A nanobody against a fungal ABM domain

The starting design is a nanobody of 120 residues that lies against a largely helical face of an ABM domain-containing protein from Dothideomycetes, with CDR3 reaching over to a neighbouring strand.

Target sequence: MTSQIPIMFTLPPSNRHELILLDVEKPSLKALNKQLTATIASSPNCEEFMAKHKAADTPKEQILELKVHWSSAGRDRKVWPEYTIVTEANFPAILEVLSKGDAKDVLEVKVGKEE

Starting nanobody: QVQLVESGGGLVQPGGSLRLSCAASGFTFSDYLMSWVRQAPGEGFEWVSSIDAGGYISDGDSAKGRFTTSRDDAKNTLYLQMSNLQPEDTGVYYCATRRVVSDLSFRKSWGQGTQVTVSS

Co-folded model of the target and the binder:
């Protein structure tokens, strides 16, 4: 279809994963955060993580940090870090690296309280 | 105001069955994923089962093979049919949902819970 690539994301410490399609044509970290927020709110694959805290005392929550964990497949670990924190500045480059891989890199999503 | 009210809990002997209900109001029930979560005495919360807006069911480890989750969108009601109950299933069972409240944030809503006690 258009320029989309698949990626698996996780919500530690849950052992469960979800898949999404990333838009590589127009990199936008805000758009990714919106997509993840909607997915976390609606996906049964995020239930184990979401059930850990009783909702009655929980304020609004949001994504606080994104990390890409780089698969060691086909990569020299002396050169490639274990993970990279996603920022607005590096997101287009991260997407380029993800688009050339074989879908073995994993996005870690940190969720927490909105101030 | 979102309200979730669980019912159907009670005392049952090991091997018995119960059907829990959750009456929902204050939102368009059919648009949302609904979940059952339980808390055993002195323990943390454990995900039991979920059913999404399209009717797709996902079960946590404790529910597989024994519990059946369903929803009736016309009645705004979530159900949990529990069978072959064991003392380990004792706890408070909560109905829960979550809603996107802005492009970048969400909230969780929980009911007050219904007590299930499995004891001889």
């Amino acid at each position: 279809m258009t320029s989309q690539i698949p990626i698996m994301f996780t919500l530690p410490p849950s052992n469960r994963h979800e898949l999404i399609l990333l838009d590589v044509e127009k990199p936008s970290l805000k758009a990714l955060n919106k997509q993840l927020t909607a997915t976390i709110a609606s996906s049964p694959n995020c239930e184990e993580f979401m059930a850990k805290h009783k909702a009655a005392d929980t304020p609004k929550e949001q994504i606080l940090e994104l990390k890409v964990h780089w698969s060691s497949a086909g990569r020299d670990r002396k050169v490639w870090p274990e993970y990279t924190i996603v920022t607005e500045a590096n997101f287009p480059a991260i997407l380029e690296v993800l688009s050339k891989g074989d879908a073995k890199d994993v996005l870690e999503v940190k969720v927490g309280k909105e101030e | 105001q979102v309200q979730l009210v669980e019912s159907g809990g009670g005392l049952v002997q090991p091997g018995g069955s119960l059907r829990l209900s959750c009456a929902a109001s204050g939102f368009t029930f059919s648009d949302y994923l609904m979940s059952w979560v339980r808390q055993a005495p002195g323990e943390g919360f454990e995900w039991v089962s979920s059913i999404d807006a399209g009717g797709y069911i996902s079960d946590g480890d404790s529910a597989k093979g024994r519990f059946t989750t369903s929803r009736d969108d016309a009645k705004n009601t979530l159900y949990l049919q529990m069978s072959n109950l064991q003392p380990e299933d004792t706890g408070v069972y909560y109905c829960a949902t979550r809603r996107v409240v802005s492009d970048l944030s969400f909230r969780k809503s929980w009911g007050q819970g219904t007590q299930v006690t499995v004891s001889s």

Residues are numbered sequentially along each chain, not by an antibody scheme. All structures and changes in binding described here come from computation, and none has been observed experimentally.

The target's Glu47 takes hydrogen bonds from the binder's Ser35 and Ser50 and a salt bridge from its Arg98. Further along CDR3, Phe106 lies between the target's helices and strand, while Asp103 pairs with the target's Lys34. The framework also takes part: Val37, Phe45, Trp47 and Trp110 cover the target from Glu47 to Ala55, and Asp61 pairs with its Arg16. Each variant is made from, and compared with, the best design so far, which I call the template.

The first variant combines D59A and F106L, and the predicted effect is neutral. Asp59, in CDR2, only grazes the target's Arg16, and alanine makes no lasting contact. Leu106 keeps the backbone hydrogen bond to the target's Glu61 and the contact with Ile40, but trades Met50 and Val111 for Thr37 and Ala41. An aromatic ring seems unnecessary here, though the template stays unchanged.

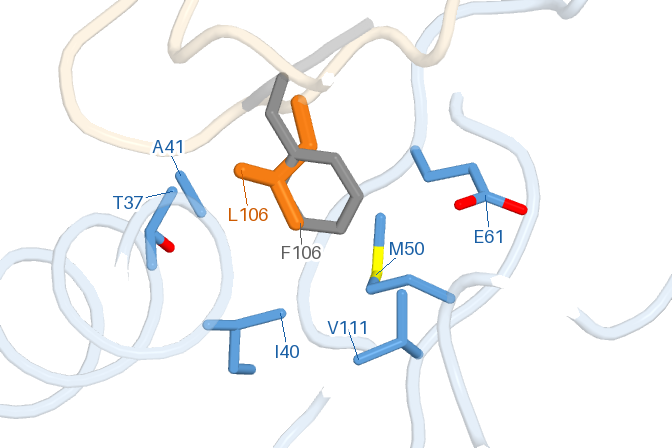
F106L, with the old side chain in gray, the new one in orange, and target residues including Thr37, Ile40, Ala41 and Met50 in blue. Each close-up shows one of several predicted models, with close polar atoms joined by dashes; a bond that most other predictions lack is treated as absent in the text.

Pairing L33R with F106D has a negative predicted effect, and the binder cannot be placed reliably. Leu33, in CDR1, normally rests on the target's Ser43, Pro44 and Glu47, and Phe106 on a mostly nonpolar patch. Both now carry a charge that would be costly to bury, and either could be responsible.

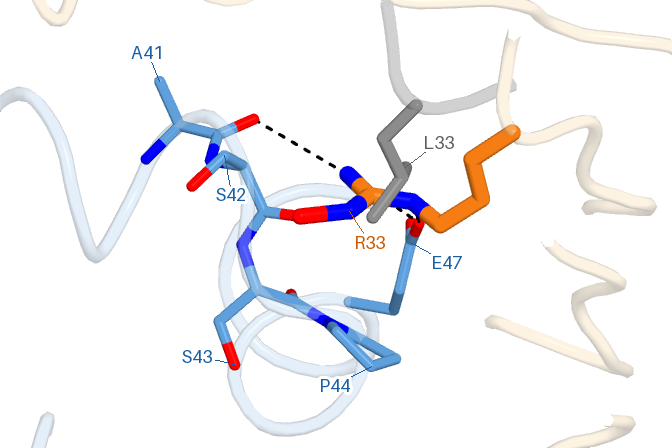
L33R beside the target's Ser43, Pro44 and Glu47.

For R98G the predicted effect is negative, again without a dependable model of the complex. Besides pairing with the target's Glu47, Arg98 hydrogen bonds to the backbone of Ile40, Ala41 and Ser43 and lies against Met50. Glycine can do none of this and may also loosen the base of CDR3.

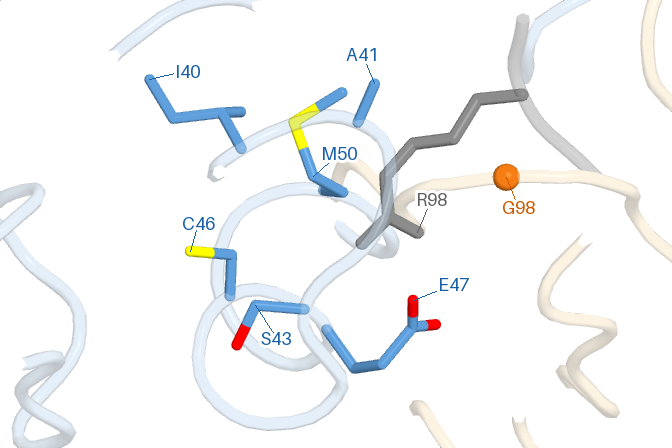
R98G, laid onto the earlier design's pose, near the target's Ile40, Ala41, Ser43 and Glu47.

S105G is predicted to make little difference. Ser105 leans on the target's Lys60, whereas glycine just brushes Thr37, Glu61 and Gln62. The binder's Asp103 loses its salt bridge, but its backbone and that of Leu104 find hydrogen bonds to the target's helix, which may compensate.

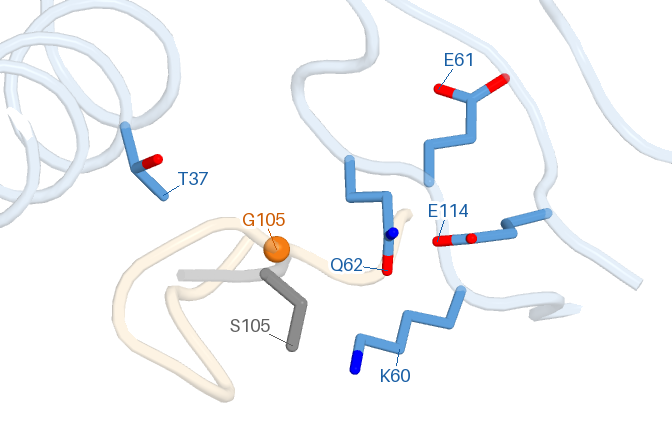
S105G near the target's Thr37, Lys60, Glu61 and Gln62.

With L104W, the predicted effect is also neutral. Leucine touches the target's Asn33, while tryptophan moves to Gln62 and makes a backbone hydrogen bond with Ile63. The binder's Asp103 again gives up its salt bridge. The tip of CDR3 appears to have several comparable ways of settling.

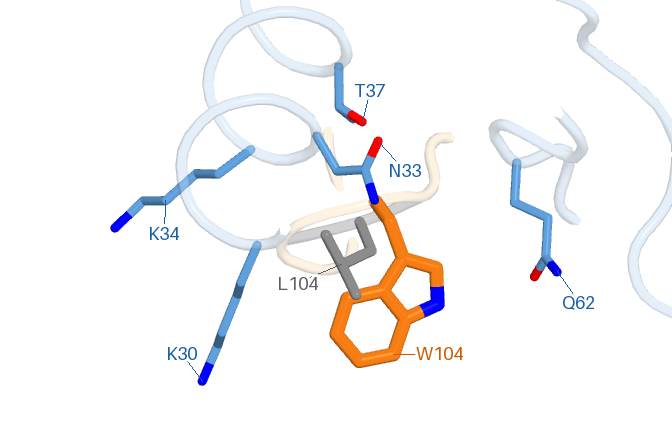
L104W among the target's Asn33, Lys34, Thr37 and Gln62.

D103M leaves predicted binding about where it was. Methionine still lies along the target's Lys34 but cannot pair with its charge. That salt bridge therefore seems to be worth little on balance, as is common where water competes for both partners.

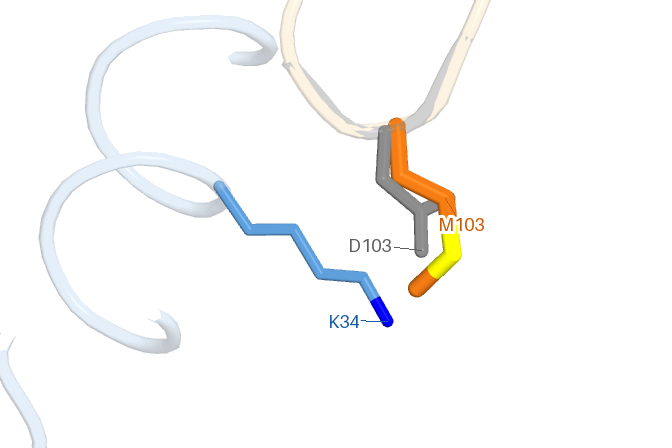
D103M next to the target's Lys34.

The predicted effect of F106R is negative, and no convincing binding mode emerges. Phenylalanine covers the target's Ile40, Met50 and Val111. Although Glu61 is nearby, arginine probably cannot recover the cost of bringing a charge into these nonpolar surroundings.

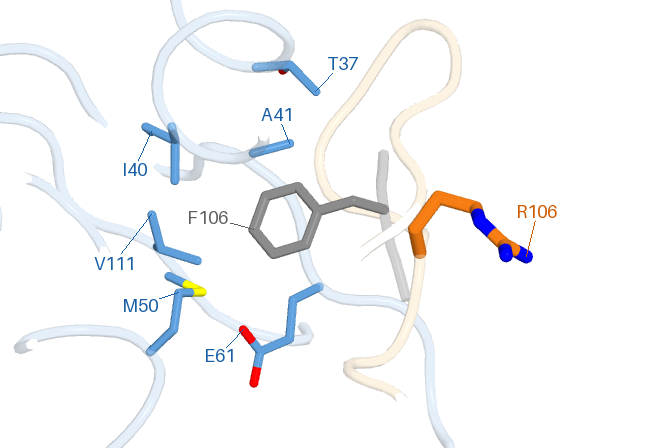
F106R among the target's Ile40, Met50, Glu61 and Val111.

F106H has a negative predicted effect too, with the binder's position uncertain. Histidine keeps a flat ring, but its nitrogens need hydrogen bond partners that the side chains of the target's Ile40 and Met50 are ill suited to supply. Ring shape alone does not seem to be enough.

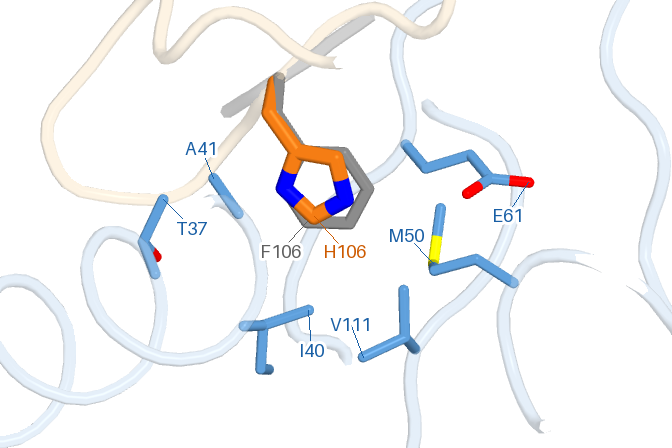
F106H with the target's Ile40, Met50, Glu61 and Val111.

When R98E and S105I are made together, the predicted effect is negative and the complex is poorly defined. Glutamate would put a like charge beside the target's Glu47, where arginine made a salt bridge. That is the likelier culprit, although isoleucine replacing the small serine by the target's Lys60 could contribute.

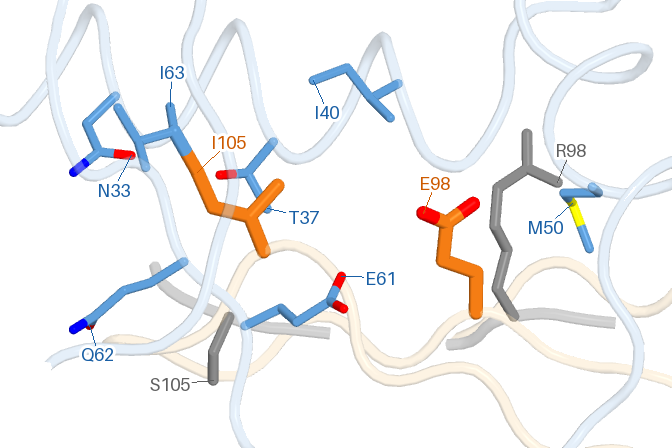
R98E and S105I, with target residues including Thr37, Ile40, Met50 and Gln62.

S50N with R98H gives a negative predicted effect, and the binder again finds no reliable position. Both original residues engage the target's Glu47. Asparagine in CDR2 may not reproduce the serine's hydrogen bond, and histidine is shorter than arginine and usually uncharged. Their shares of the loss cannot be separated.

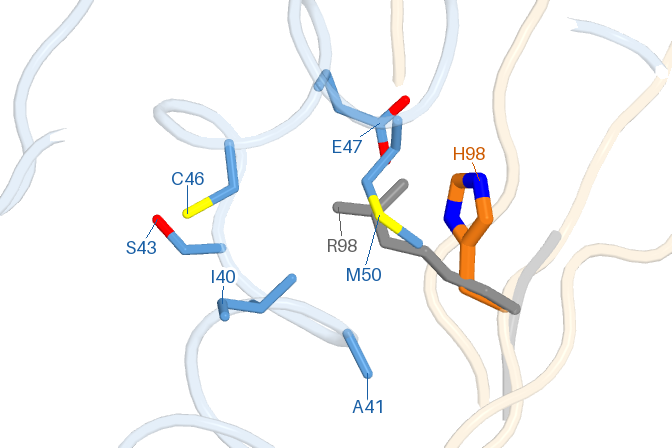
R98H near the target's Ile40, Ala41, Glu47 and Met50.

F106I has a large positive predicted effect. Isoleucine keeps the target's Ile40 and Met50 and the backbone bond to Glu61, lets go of Val111, and adds Thr37 and Ala41. Leucine reached those helix residues too but lost Met50, so isoleucine may simply fit the whole patch better. Its branching close to the backbone may also favor the extended shape needed to pair with a strand. This variant becomes the template.

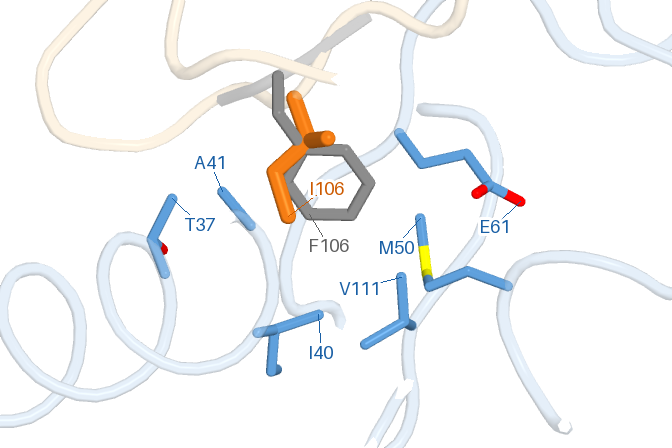
F106I among the target's Thr37, Ile40, Ala41 and Met50.

On this template, R99Q plus K108V has a negative predicted effect. Arg99 hardly reaches the target's Ala41, and glutamine holds no contact. Lys108 forms a salt bridge with the target's Glu61 and hydrogen bonds to the backbone of Met50 and His53, whereas valine only skims Met50 and Thr58. Those losses are the obvious suspect, but position 99 could matter through the shape of the loop.

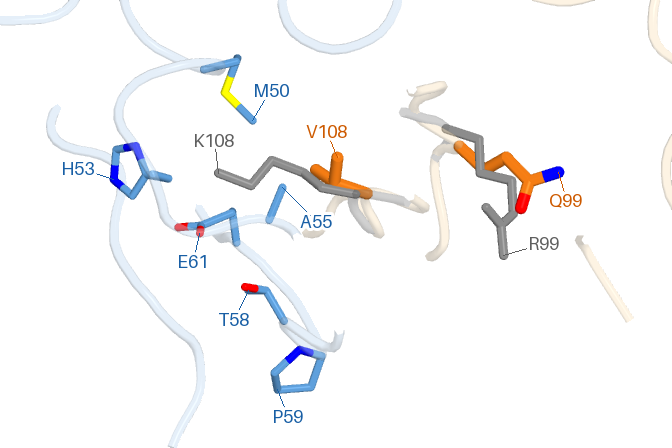
K108V and R99Q, with the target's Met50, His53, Thr58 and Glu61.

For L104Y, the predicted effect is negligible. Tyrosine rests on the target's Asn33 and Lys34, just as leucine does in the current template. The ring and hydroxyl find no new partner, which suggests a fairly open site.

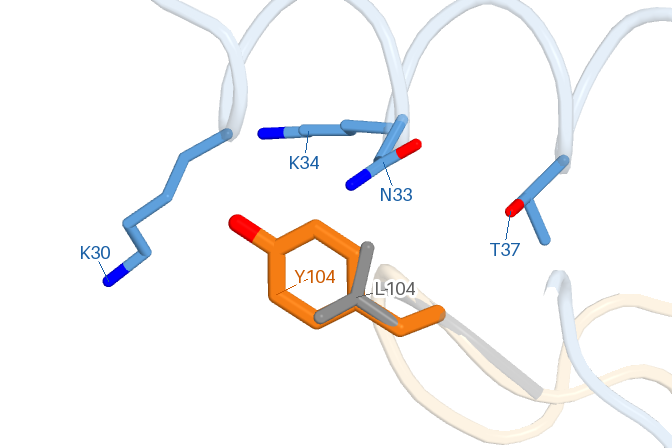
L104Y against the target's Asn33 and Lys34.

The predicted effect of I106Q is strongly negative, and there is no longer a trustworthy complex. Glutamine is similar in size to isoleucine but would put a polar amide against the target's Ile40, Ala41 and Met50. Together with arginine and histidine, it argues that this position needs a hydrophobic side chain.

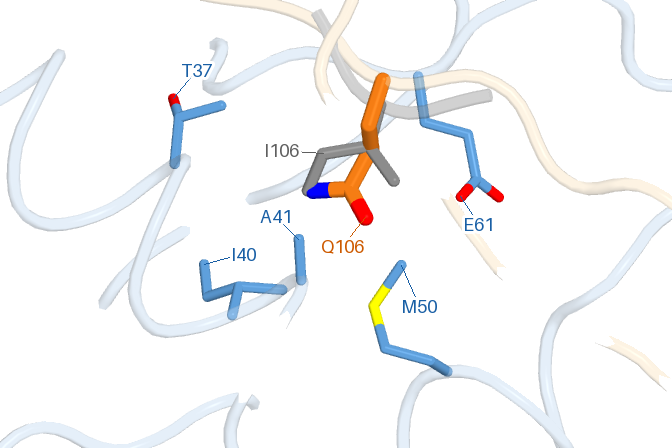
I106Q with the target's Thr37, Ile40, Ala41 and Met50.

Combining D103E and K108S gives a positive predicted effect. Glutamate keeps the salt bridge to the target's Lys34. Serine gives up the lysine's side-chain interactions, and its backbone hydrogen bonds to the target's Pro59 instead. The binder's Arg98 now lies against Glu47 but loses its bonds to the backbone of Ile40 and Ala41. Neither mutation can be credited alone, though Lys108 is evidently replaceable. Both are carried into the new template.

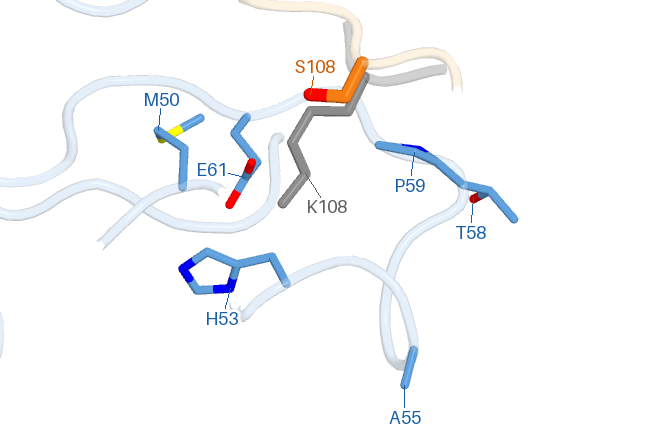
K108S near the target's Met50, His53, Pro59 and Glu61.

S58Y together with R99V has a strongly negative predicted effect. Tyrosine, in CDR2, touches the target's Pro44 as serine did, and neither residue at 99 holds a contact. Elsewhere, the binder's Trp47 slips off the target's Glu48 and Arg98 no longer lies against Glu47. Crowding or a reshaped CDR3 is possible, but the contacts do not account for so large a loss.

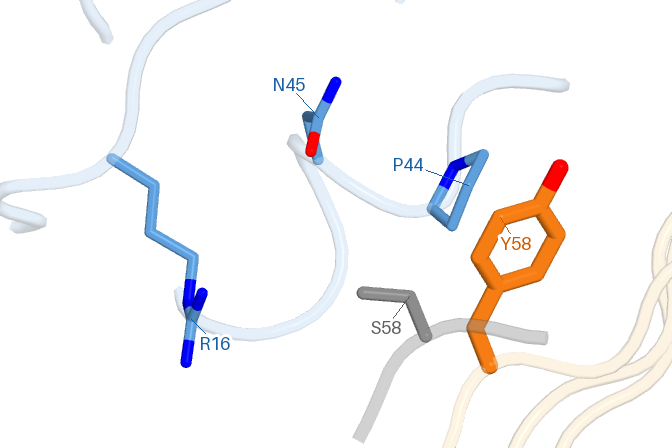
S58Y near the target's Arg16, Pro44 and Asn45.

L104M is neutral in its predicted effect. Methionine keeps the target's Asn33 and Lys34 and extends to Lys30. As with tryptophan and tyrosine, a larger reach brings no clear benefit here, and the template keeps leucine.

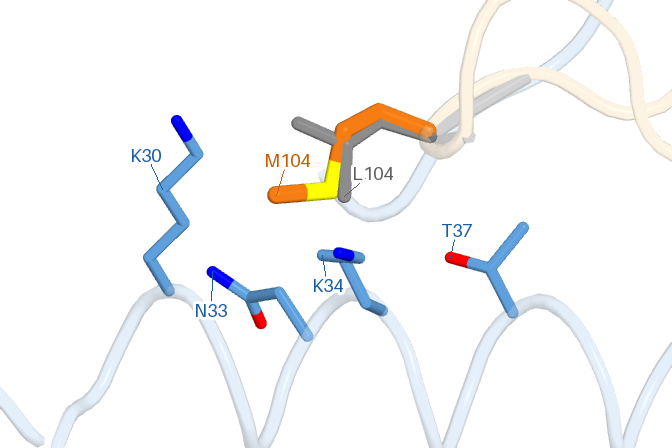
L104M beside the target's Lys30, Asn33 and Lys34.

For I106F with R107S, the predicted effect is large and negative. Phenylalanine returns to the target's Val111 and leaves Thr37 and Ala41, while the binder's Val100 loses its hold on the target's Thr37 and Ala38. Serine removes a like charge near the target's Lys60 but scarcely meets Thr58 and Pro59. The earlier gain from F106I makes the reversal the probable cause, though R107S may add to it.

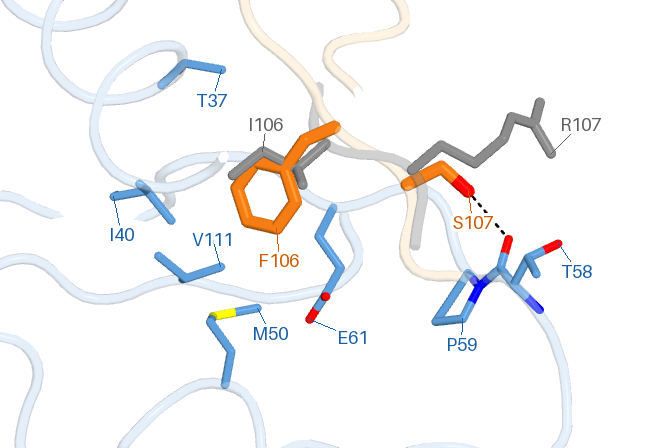
I106F and R107S, with target residues including Thr37, Ile40, Met50 and Pro59.

E103H and S108I together produce a strongly negative predicted effect. Histidine stays against the target's Lys34 without the salt bridge. Isoleucine keeps the backbone bond to the target's Pro59 and adds contact with Met50, while the binder's Leu33 and Arg98 lose their close fit against Glu47. Since D103M shed the salt bridge harmlessly on the starting design, I suspect that the branched residue at 108 disturbs the fit, but the pair cannot prove it.

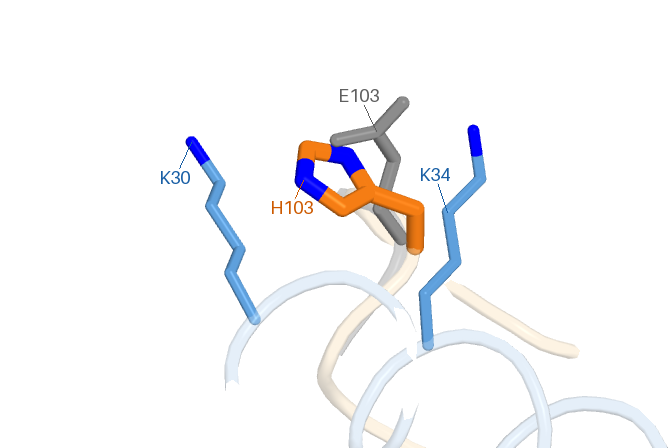
E103H near the target's Lys30 and Lys34.

The best design overall carries F106I, D103E and K108S. It is predicted to bind far better than the start, and its interface is modelled with confidence.

Final sequence: QVQLVESGGGLVQPGGSLRLSCAASGFTFSDYLMSWVRQAPGEGFEWVSSIDAGGYISDGDSAKGRFTTSRDDAKNTLYLQMSNLQPEDTGVYYCATRRVVSELSIRSSWGQGTQVTVSS

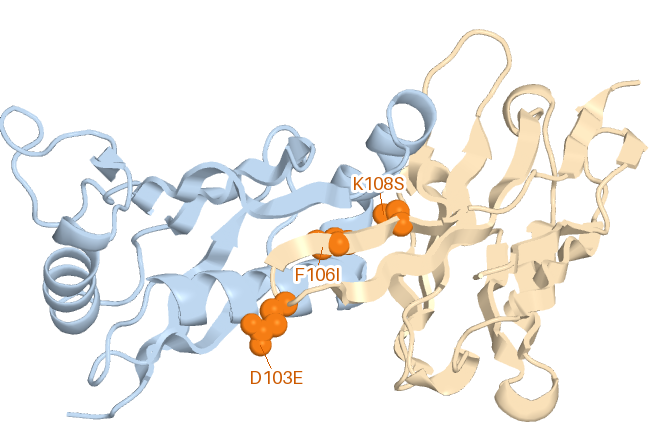
The final complex, with the target in pale blue, the binder in pale orange, and side chains that differ from the start as orange spheres.

The predictions favor a binder anchored at two places on this target. One is the patch formed by the target's Thr37, Ile40, Ala41 and Met50, which wants a hydrophobic side chain at binder position 106, with the backbone bonded to the target's Glu61. Isoleucine does best, and polar or charged residues are to be avoided. The other is the target's Glu47, met by the binder's Arg98 and Ser35, with Leu33 alongside. Every variant lacking that arginine is predicted to bind worse. Around these anchors, CDR2 covers the target's Pro44, and hydrophobic framework residues cover its Glu48, Ala51 and Lys54.

The tip of CDR3 is more forgiving in the models: position 104 accepts several large side chains, and 105 tolerates glycine. Glutamate at 103 and serine at 108 are favored as a pair, facing the target's Lys34 and Pro59. Valine or isoleucine at 108, tyrosine at 58 and replacements of Arg99 all deserve caution, though each was tested only alongside another mutation.